# Reshaping a nanobody against a single-stranded DNA-binding protein

The target is a single-stranded DNA-binding protein from Synechococcaceae cyanobacterium SM2_3_2. The site lies mostly on β-strands, where aromatic side chains mingle with arginines and a lysine.

Target sequence: MNQVILIGHLTANPESRYFASGANVTHFRIAVDRPKPRENQPQTDFFHCQAWGKLGDIISEFTRMGHQVAVQGSIHIESYDYEGQLRWKTYVKAENVRFLTSKAEATRLTEVREATAV

Starting nanobody, 126 residues: QVQLVESGGGLVQAGGSLRLSCAVSGRTDGINAMGWFRQAPGKEREFVATIRWRNGETLYADSVKGRFTISRDTAKNMVFLQMNSLKIEDTALYYCAVQQGNEGDLIPDKLWYDYWGQGTQVTVSS

Here is the predicted structure of the unmutated complex.
């Protein structure tokens, strides 16, 4: 059994990558505050998340930096080659996401972002 | 919640040296790694170097190995990039970035970094 549930806030806008196969992945990172951190300990944990296909599209369309989400998924550990060196990355593969920022607030944040981008 | 301010950019002749600095402020209690990235006109932002905050472990892009050195001062919340033997192709806007959390290996991918500075321009002339 490999299951994780996280509730946190996006640290940046989601970003998508598209592959020649027609697949797509959406990357996002979430900050999860520790409930009772000690003074000399980290206050927040940060998790890298991936969402594939339509779930990724929905996340990219409806979430922005600062939005709160609940993510249900699994922890993945992958190796990759970087310029001849074996490297490792850990991420959450999202299976379900719930948007916890209100629809009205999400819409207002999107409208402000689009207005400032013109 | 984290602010990054780069400094030390400028104009330098090929073969010369330059030292970039990045001051980190705000919520600094979860820094896993600090990195430098660069973006030349018309190109994608690319990885330069990263350093693990806790133990000083480093990773460099092959294009800068032996010429650039990343370092940090954890007491002052600063990261530095010493750039020696500069080449014209090193001309770019240099960004400081922070990755918060507790990742395994250092990751040379901009998508794994949470906060970014505005960048400092480095221009190398012949």
């Amino acid at each position: 059994m490999n299951q994780v549930i996280l509730i946190g806030h996006l640290t940046a806008n989601p970003e998508s990558r598209y592959f020649a196969s027609g697949a797509n992945v959406t990357h996002f990172r979430i900050a999860v505050d520790r409930p009772k951190p000690r003074e000399n300990q980290p206050q927040t944990d940060f998790f890298h998340c991936q969402a594939w296909g339509k779930l990724g599209d929905i996340i990219s369309e409806f979430t922005r930096m600062g939005h709160q989400v609940a993510v249900q998924g699994s922890i993945h550990i992958e190796s990759y080659d970087y310029e001849g060196q074996l490297r490792w990355k850990t991420y959450v593969k999202a299976e379900n996401v719930r948007f916890l920022t209100s629809k009205a607030e999400a819409t207002r944040l999107t409208e402000v972002r689009e207005a400032t981008a013109v | 919640q984290v602010q990054l301010v780069e400094s030390g950019g400028g104009l330098v002749q090929a073969g010369g040296s330059l030292r970039l600095s990045c001051a980190v402020s705000g919520r600094t209690d979860g820094i896993n790694a600090m990195g430098w990235f660069r973006q030349a006109p018309g190109k994608e932002r690319e990885f330069v170097a990263t350093i693990r905050w806790r133990n000083g472990e480093t990773l460099y892009a092959d294009s800068v190995k032996g010429r650039f050195t990343i370092s940090r001062d954890t007491a002052k919340n600063m990261v530095f990039l010493q750039m020696n033997s500069l080449k014209i192709e090193d001309t770019a806007l240099y960004y400081c970035a922070v990755q918060q959390g507790n990742e395994g290996d250092l990751i040379p991918d901009k998508l794994w970094y949470d906060y970014w500075g505005q960048g400092t321009q480095v221009t190398v002339s012949s």

Numbering runs sequentially along each chain, without an antibody scheme. All structures and changes in binding here are computed, and none is measured.

CDR3 supplies most of the starting interface, reaching from target T11, R29 and F46 across R17 and H48 to Y80, Y82, R87 and W88. The binder's framework residues F47 and D62, and L59 in CDR2, add contacts around target Y82. Every substitution below is in the binder.

## D105Y + L111T + W112Q

Computed scoring places D105Y + L111T + W112Q far below the starting design, which remains the running best. In the original, binder D105 hydrogen-bonds to the backbone of target W88, L111 covers target E15, R17 and H27, and W112 lies against target H27, H48 and K89. The variant cannot be placed reliably, so its contacts are unknown.

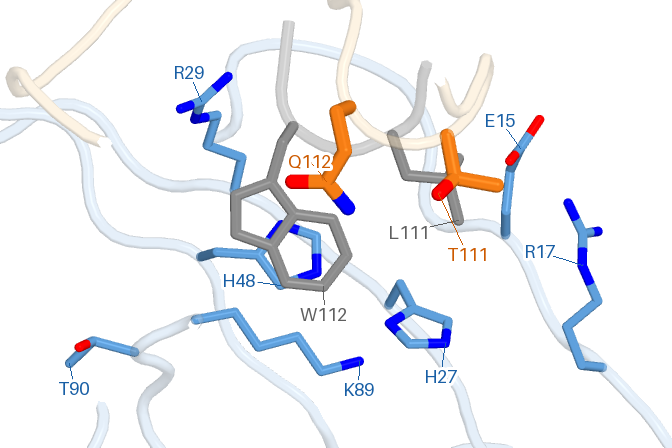
W112Q and L111T near target E15, R17, H27, H48 and K89, with old side chains gray, new ones orange and target residues blue. Dashes in these pictures mark polar contacts in a single prediction; some don't hold up in repeat predictions, and the text doesn't count them.

## L59E + Q100I + P108A

Per the model, L59E + Q100I + P108A probably impairs recognition of the target. Binder E59 gains a salt bridge to target R87 and a hydrogen bond to Y80, and I100 keeps the glutamine's contacts. But A108 gives up the proline's contact with target Y80 and Y82, the pose shifts, and binder F47 leaves Y82. The lost packing may outweigh the new polar bonds.

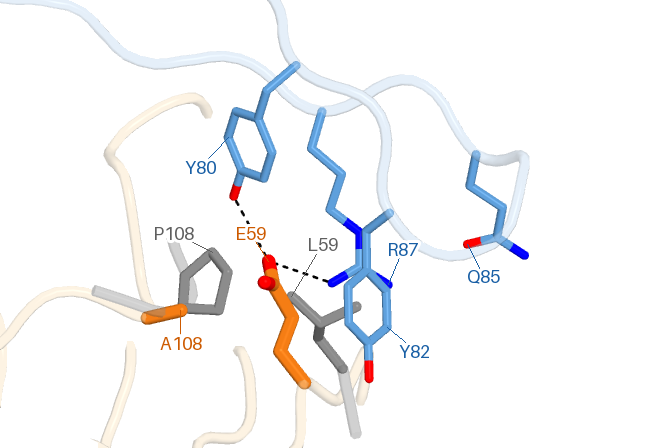
L59E and P108A beside target Y80, Y82 and R87.

## D105L + Y113S

Set against the running best, D105L + Y113S is predicted to bind far more weakly. Binder Y113 has no stable target contact to lose, whereas leucine cannot reproduce a side-chain hydrogen bond from D105 to target W88. That makes position 105 a suspect, although no dependable pose emerges.

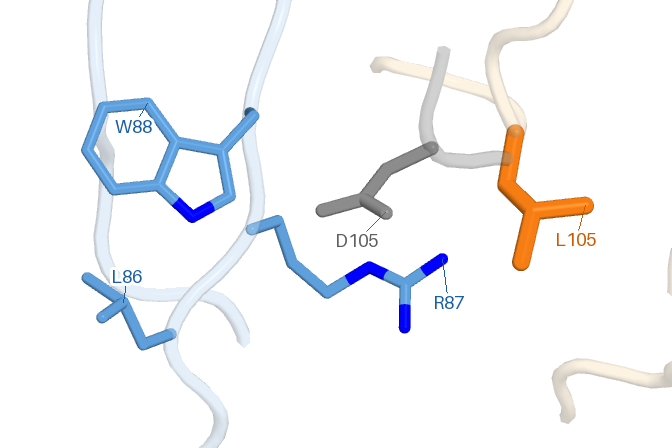
D105L near target L86, R87 and W88, with the variant laid onto the earlier design's pose.

## Q100L + E103Q + L111V

Scoring of the modelled complex puts Q100L + E103Q + L111V above the running best, and all three are carried forward. Binder L100 retains the backbone hydrogen bond to target R29 and offers a nonpolar surface to F46, which Q103 now grazes. V111 keeps the leucine's partners and adds target H48, including a backbone hydrogen bond, perhaps because a shorter side chain lets the loop settle closer. Salt bridges also appear from binder E57 to target R87 and binder K110 to target E15. The credit cannot be divided among the substitutions.

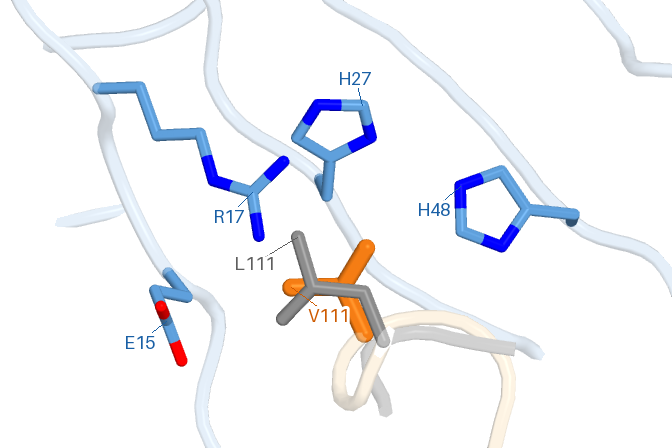
L111V among target E15, R17, H27 and H48.

## Q99D + V111N + W112Y

The model suggests that Q99D + V111N + W112Y severely impairs recognition. Binder Q99 only brushes target R29, but V111 and W112 both sit against target H48, with the tryptophan also meeting K89. A polar amide and a smaller ring may cover this patch poorly, though the pose is too uncertain to tell.

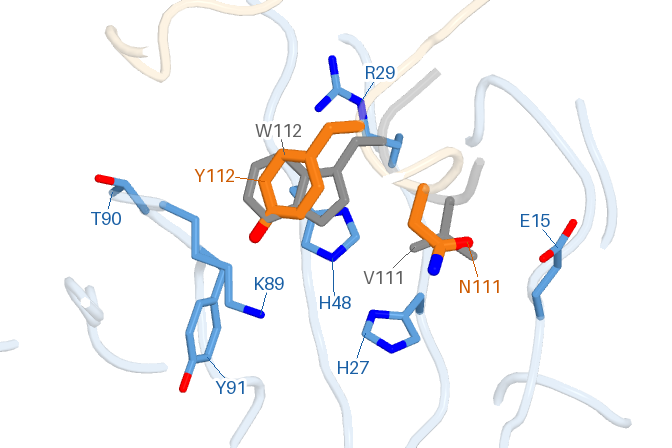
V111N and W112Y near target E15, H27, H48 and K89.

## G101L + D105E + I107D

Predicted binding of G101L + D105E + I107D is far inferior to the running best, and no reliable pose is found. Leucine adds bulk where binder G101 skims target F46, glutamate lengthens the residue bonded to target W88, and aspartate puts a charge where binder I107 rests against target Y80 and K89. Any of these could be responsible.

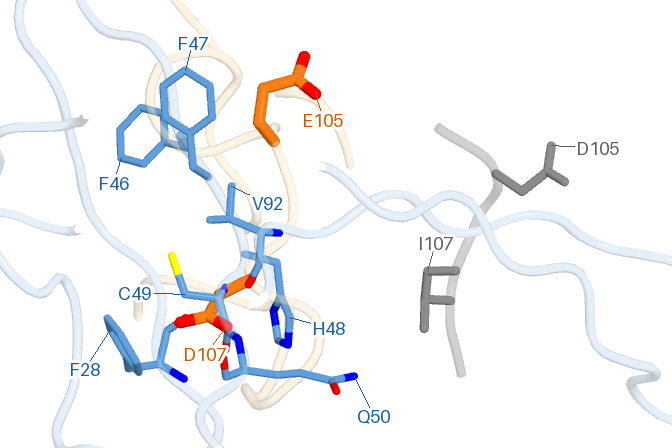
D105E and I107D, with the variant laid onto the earlier design's pose and target F28, F46, H48 and Q50 among the residues drawn.

## M34V + G104P

The calculation ranks M34V + G104P above the running best, and both are kept. Binder position 34, in CDR1, makes no lasting target contact either way. Neither does G104, but the proline nestles against target W88, K89 and T90 and may also stiffen CDR3, making it the likelier contributor.

Binder Q103 now hydrogen-bonds to the backbone of target T90, and L100 reaches target T11. The backbone bond to target R29 passes from binder L100 to V111, while binder E57 loses its salt bridge and I107 its contact with target Y80.

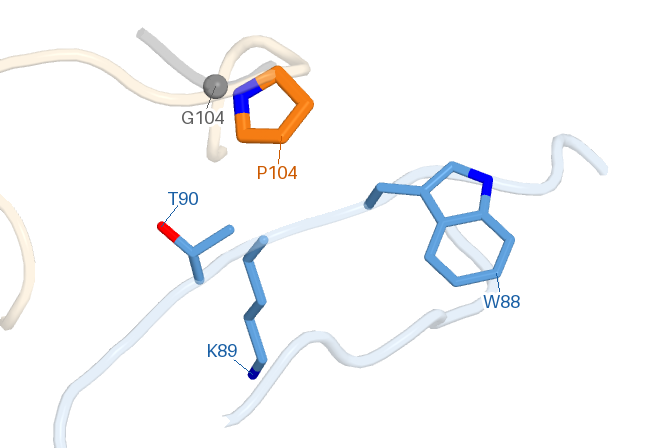
G104P against target W88, K89 and T90.

## L100V + K110L

In the model, L100V + K110L probably weakens recognition. Binder L100 spans target T11 and F46, whereas the shorter valine reaches only F46. L110 gives up the lysine's light contact with target E15 and R17. Both changes leave less of the target covered, a plausible reason for the decline.

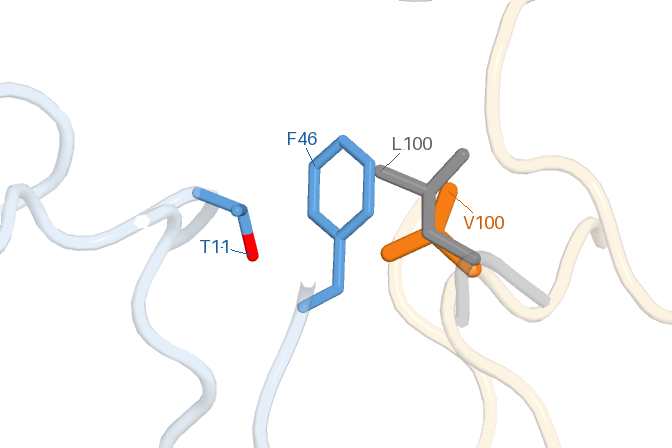
L100V with target T11 and F46.

## N32D + K110Y

The N32D + K110Y variant is predicted to bind better than the running best and takes its place. Binder position 32, in CDR1, has no persistent target contact before or after. Y110 lies against target E15, which the lysine only grazes, so a broad ring may serve better here than a flexible positive charge, although N32D could act indirectly. Binder Y115 loses a hydrogen bond to the backbone of target T11.

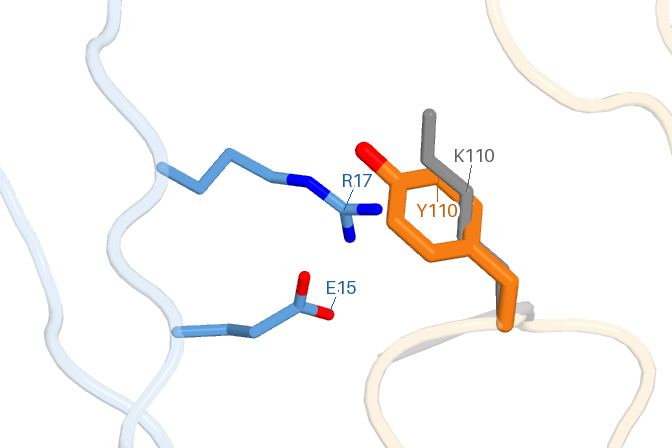
K110Y beside target E15 and R17.

## R27L + Y110E + V111E

Computed scoring sets R27L + Y110E + V111E below the running best. Binder E111 forms a salt bridge with target R17, but binder D109 loses its own and pairs with target K89 instead. Positions 110 and 111 both lose contact with target E15, possibly repelled by its like charge. In CDR1, L27 forfeits only a faint contact with target Q43.

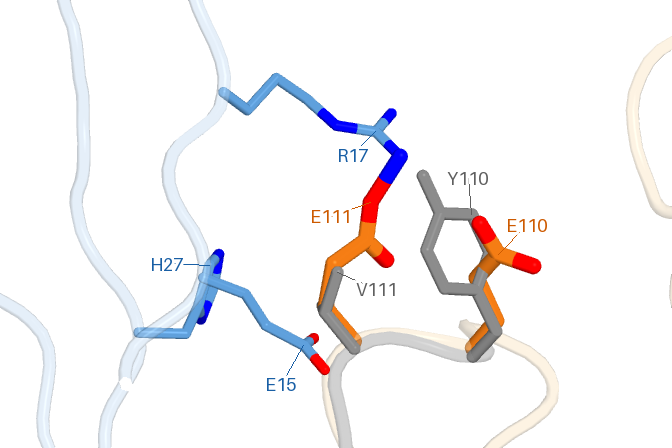
V111E and Y110E near target E15, R17 and H27.

## G30M + Q103S + V111H

According to the model, G30M + Q103S + V111H greatly impairs recognition. Binder M30 gains contact with target T44 and F46, but S103 loses the hydrogen bond to target T90, presumably for lack of reach, and P104 lifts off target W88 and K89. H111 stays against target H27, leaves E15 and R17, and trades its backbone bond from R29 to H48. The CDR1 gain apparently cannot offset the disturbance in CDR3.

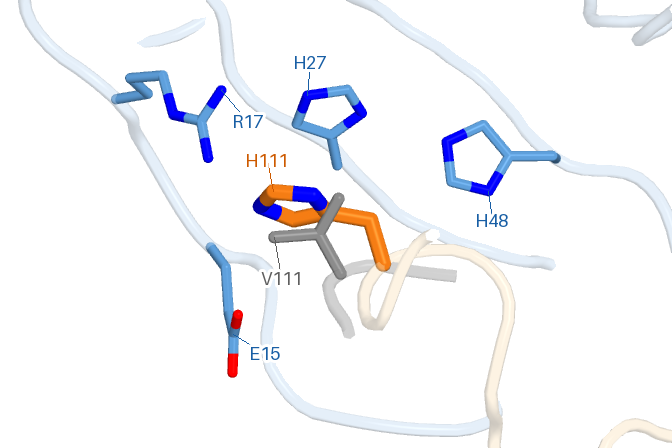
V111H among target E15, R17, H27 and H48.

## L106W + Y110H

Compared with the running best, L106W + Y110H has far inferior predicted binding. Binder L106 hydrogen-bonds through its backbone to target Y80, and a bulky indole might distort that arrangement. Histidine offers target E15 a smaller ring than tyrosine. With no trustworthy pose, both explanations remain guesses.

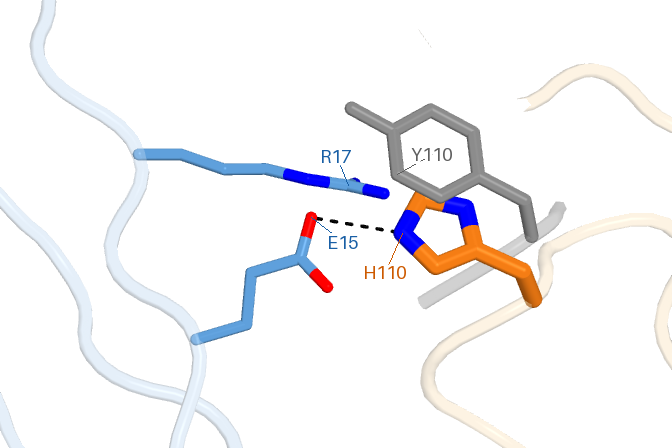
Y110H near target E15 and R17.

## L100E + D105T + P108S

The modelled interface for L100E + D105T + P108S scores far below the running best. Binder E100 keeps target F46 but loses T11, and S108 keeps target Y82 but loses Y80. T105 still hydrogen-bonds to the backbone of target W88, yet the aspartate's backbone-to-backbone bond there is gone. Bonds from binder L106 to target Y80 and binder D114 to target T11 also vanish, suggesting a general loosening of the loop.

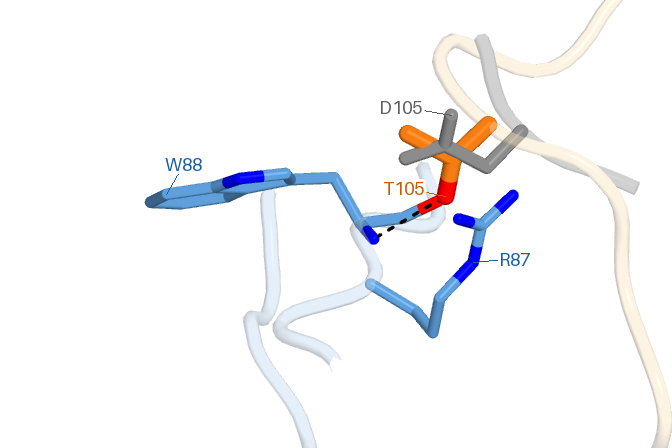
D105T beside target R87 and W88.

## Q103T + W112F

The model indicates that Q103T + W112F probably does severe harm to recognition, and it cannot settle on a pose. Threonine may be too short to replace binder Q103 at the backbone of target T90. Phenylalanine stays aromatic but has less surface than W112 to spread across target H48, K89 and Y91.

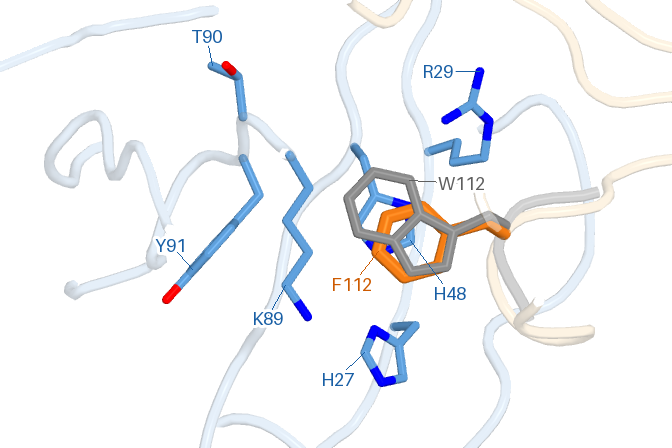
W112F near target H48, K89, T90 and Y91.

## G30S + D105Q + P108G

Binding of G30S + D105Q + P108G is computed to be far weaker than that of the running best. Binder S30 contacts target F46, and Q105 hydrogen-bonds to target R87 but no longer to the W88 backbone. G108 abandons target Y80 and Y82, while binder F47, L59 and D62 lose interactions with target Y82, R87 and E83, respectively. Despite some new contacts elsewhere, this end of the interface seems to loosen.

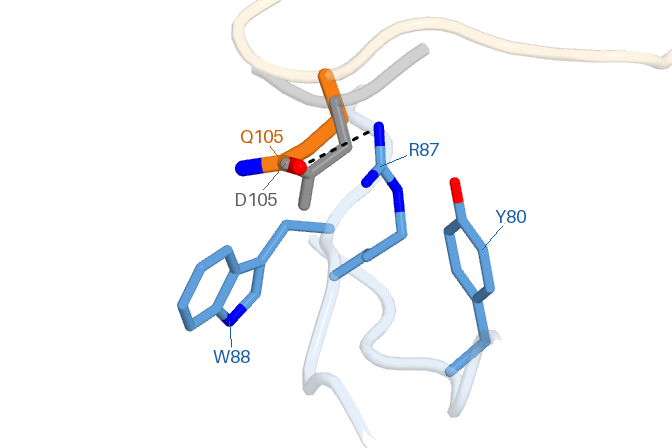
D105Q with target Y80, R87 and W88.

## I107T + Y110L

Predicted scoring leaves I107T + Y110L below the running best. Binder T107 only skims target Y80, and its neighbors L106 and P108 lose their hold on that tyrosine too. L110 leaves target E15 and merely brushes R17. New hydrogen bonds from binder Q103 and Y115 apparently do not repay the lost packing.

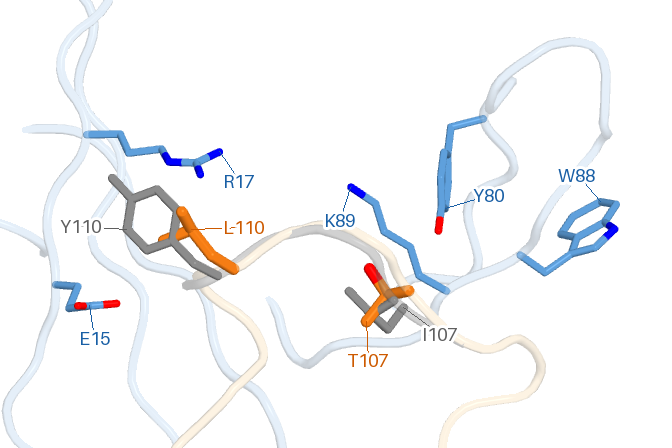
Y110L and I107T near target E15, R17 and Y80.

## The resulting design

The best design overall carries N32D + M34V + Q100L + E103Q + G104P + K110Y + L111V. It is predicted to bind far better than the start, with a confidently modelled interface.

Final sequence: QVQLVESGGGLVQAGGSLRLSCAVSGRTDGIDAVGWFRQAPGKEREFVATIRWRNGETLYADSVKGRFTISRDTAKNMVFLQMNSLKIEDTALYYCAVQLGNQPDLIPDYVWYDYWGQGTQVTVSS

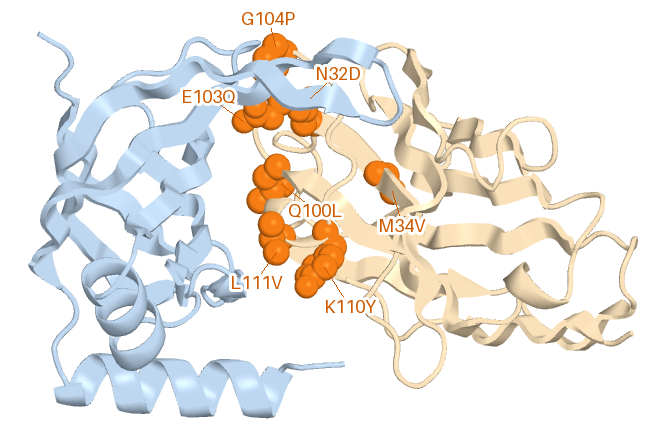
The whole final complex, with the target pale blue, the binder pale orange and side chains that differ from the start as orange spheres.

## What this target wants from a binder

The predictions favor a CDR3 that lies closely along the target's strands, combining packing with backbone hydrogen bonds. Because substitutions always come in groups, each positional preference is an inference.

Toward target T11 and F46, the favored binder residue is leucine at 100. Along target R87 to T90, the model prefers a long amide at 103, proline at 104 and aspartate at 105. Target Y80 and Y82 suit nonpolar I107 and P108, supported by the L106 backbone and by binder F47 and L59. Tyrosine at 110 covers target E15, compact valine at 111 fits against E15, R17 and H27, and tryptophan at 112 spans H48, K89 and Y91. Binder D109 and D114 supply the counter-charges for target R17 and R29.

The predictions argue against replacing D105 or W112, even conservatively, since every such variant falls far behind. They also disfavor shortening Q103, trimming P108, and putting polar side chains at 107 or 111. Extra acids deserve caution on this arginine-rich surface, as variants that gain a salt bridge while shedding packing are predicted to bind less well.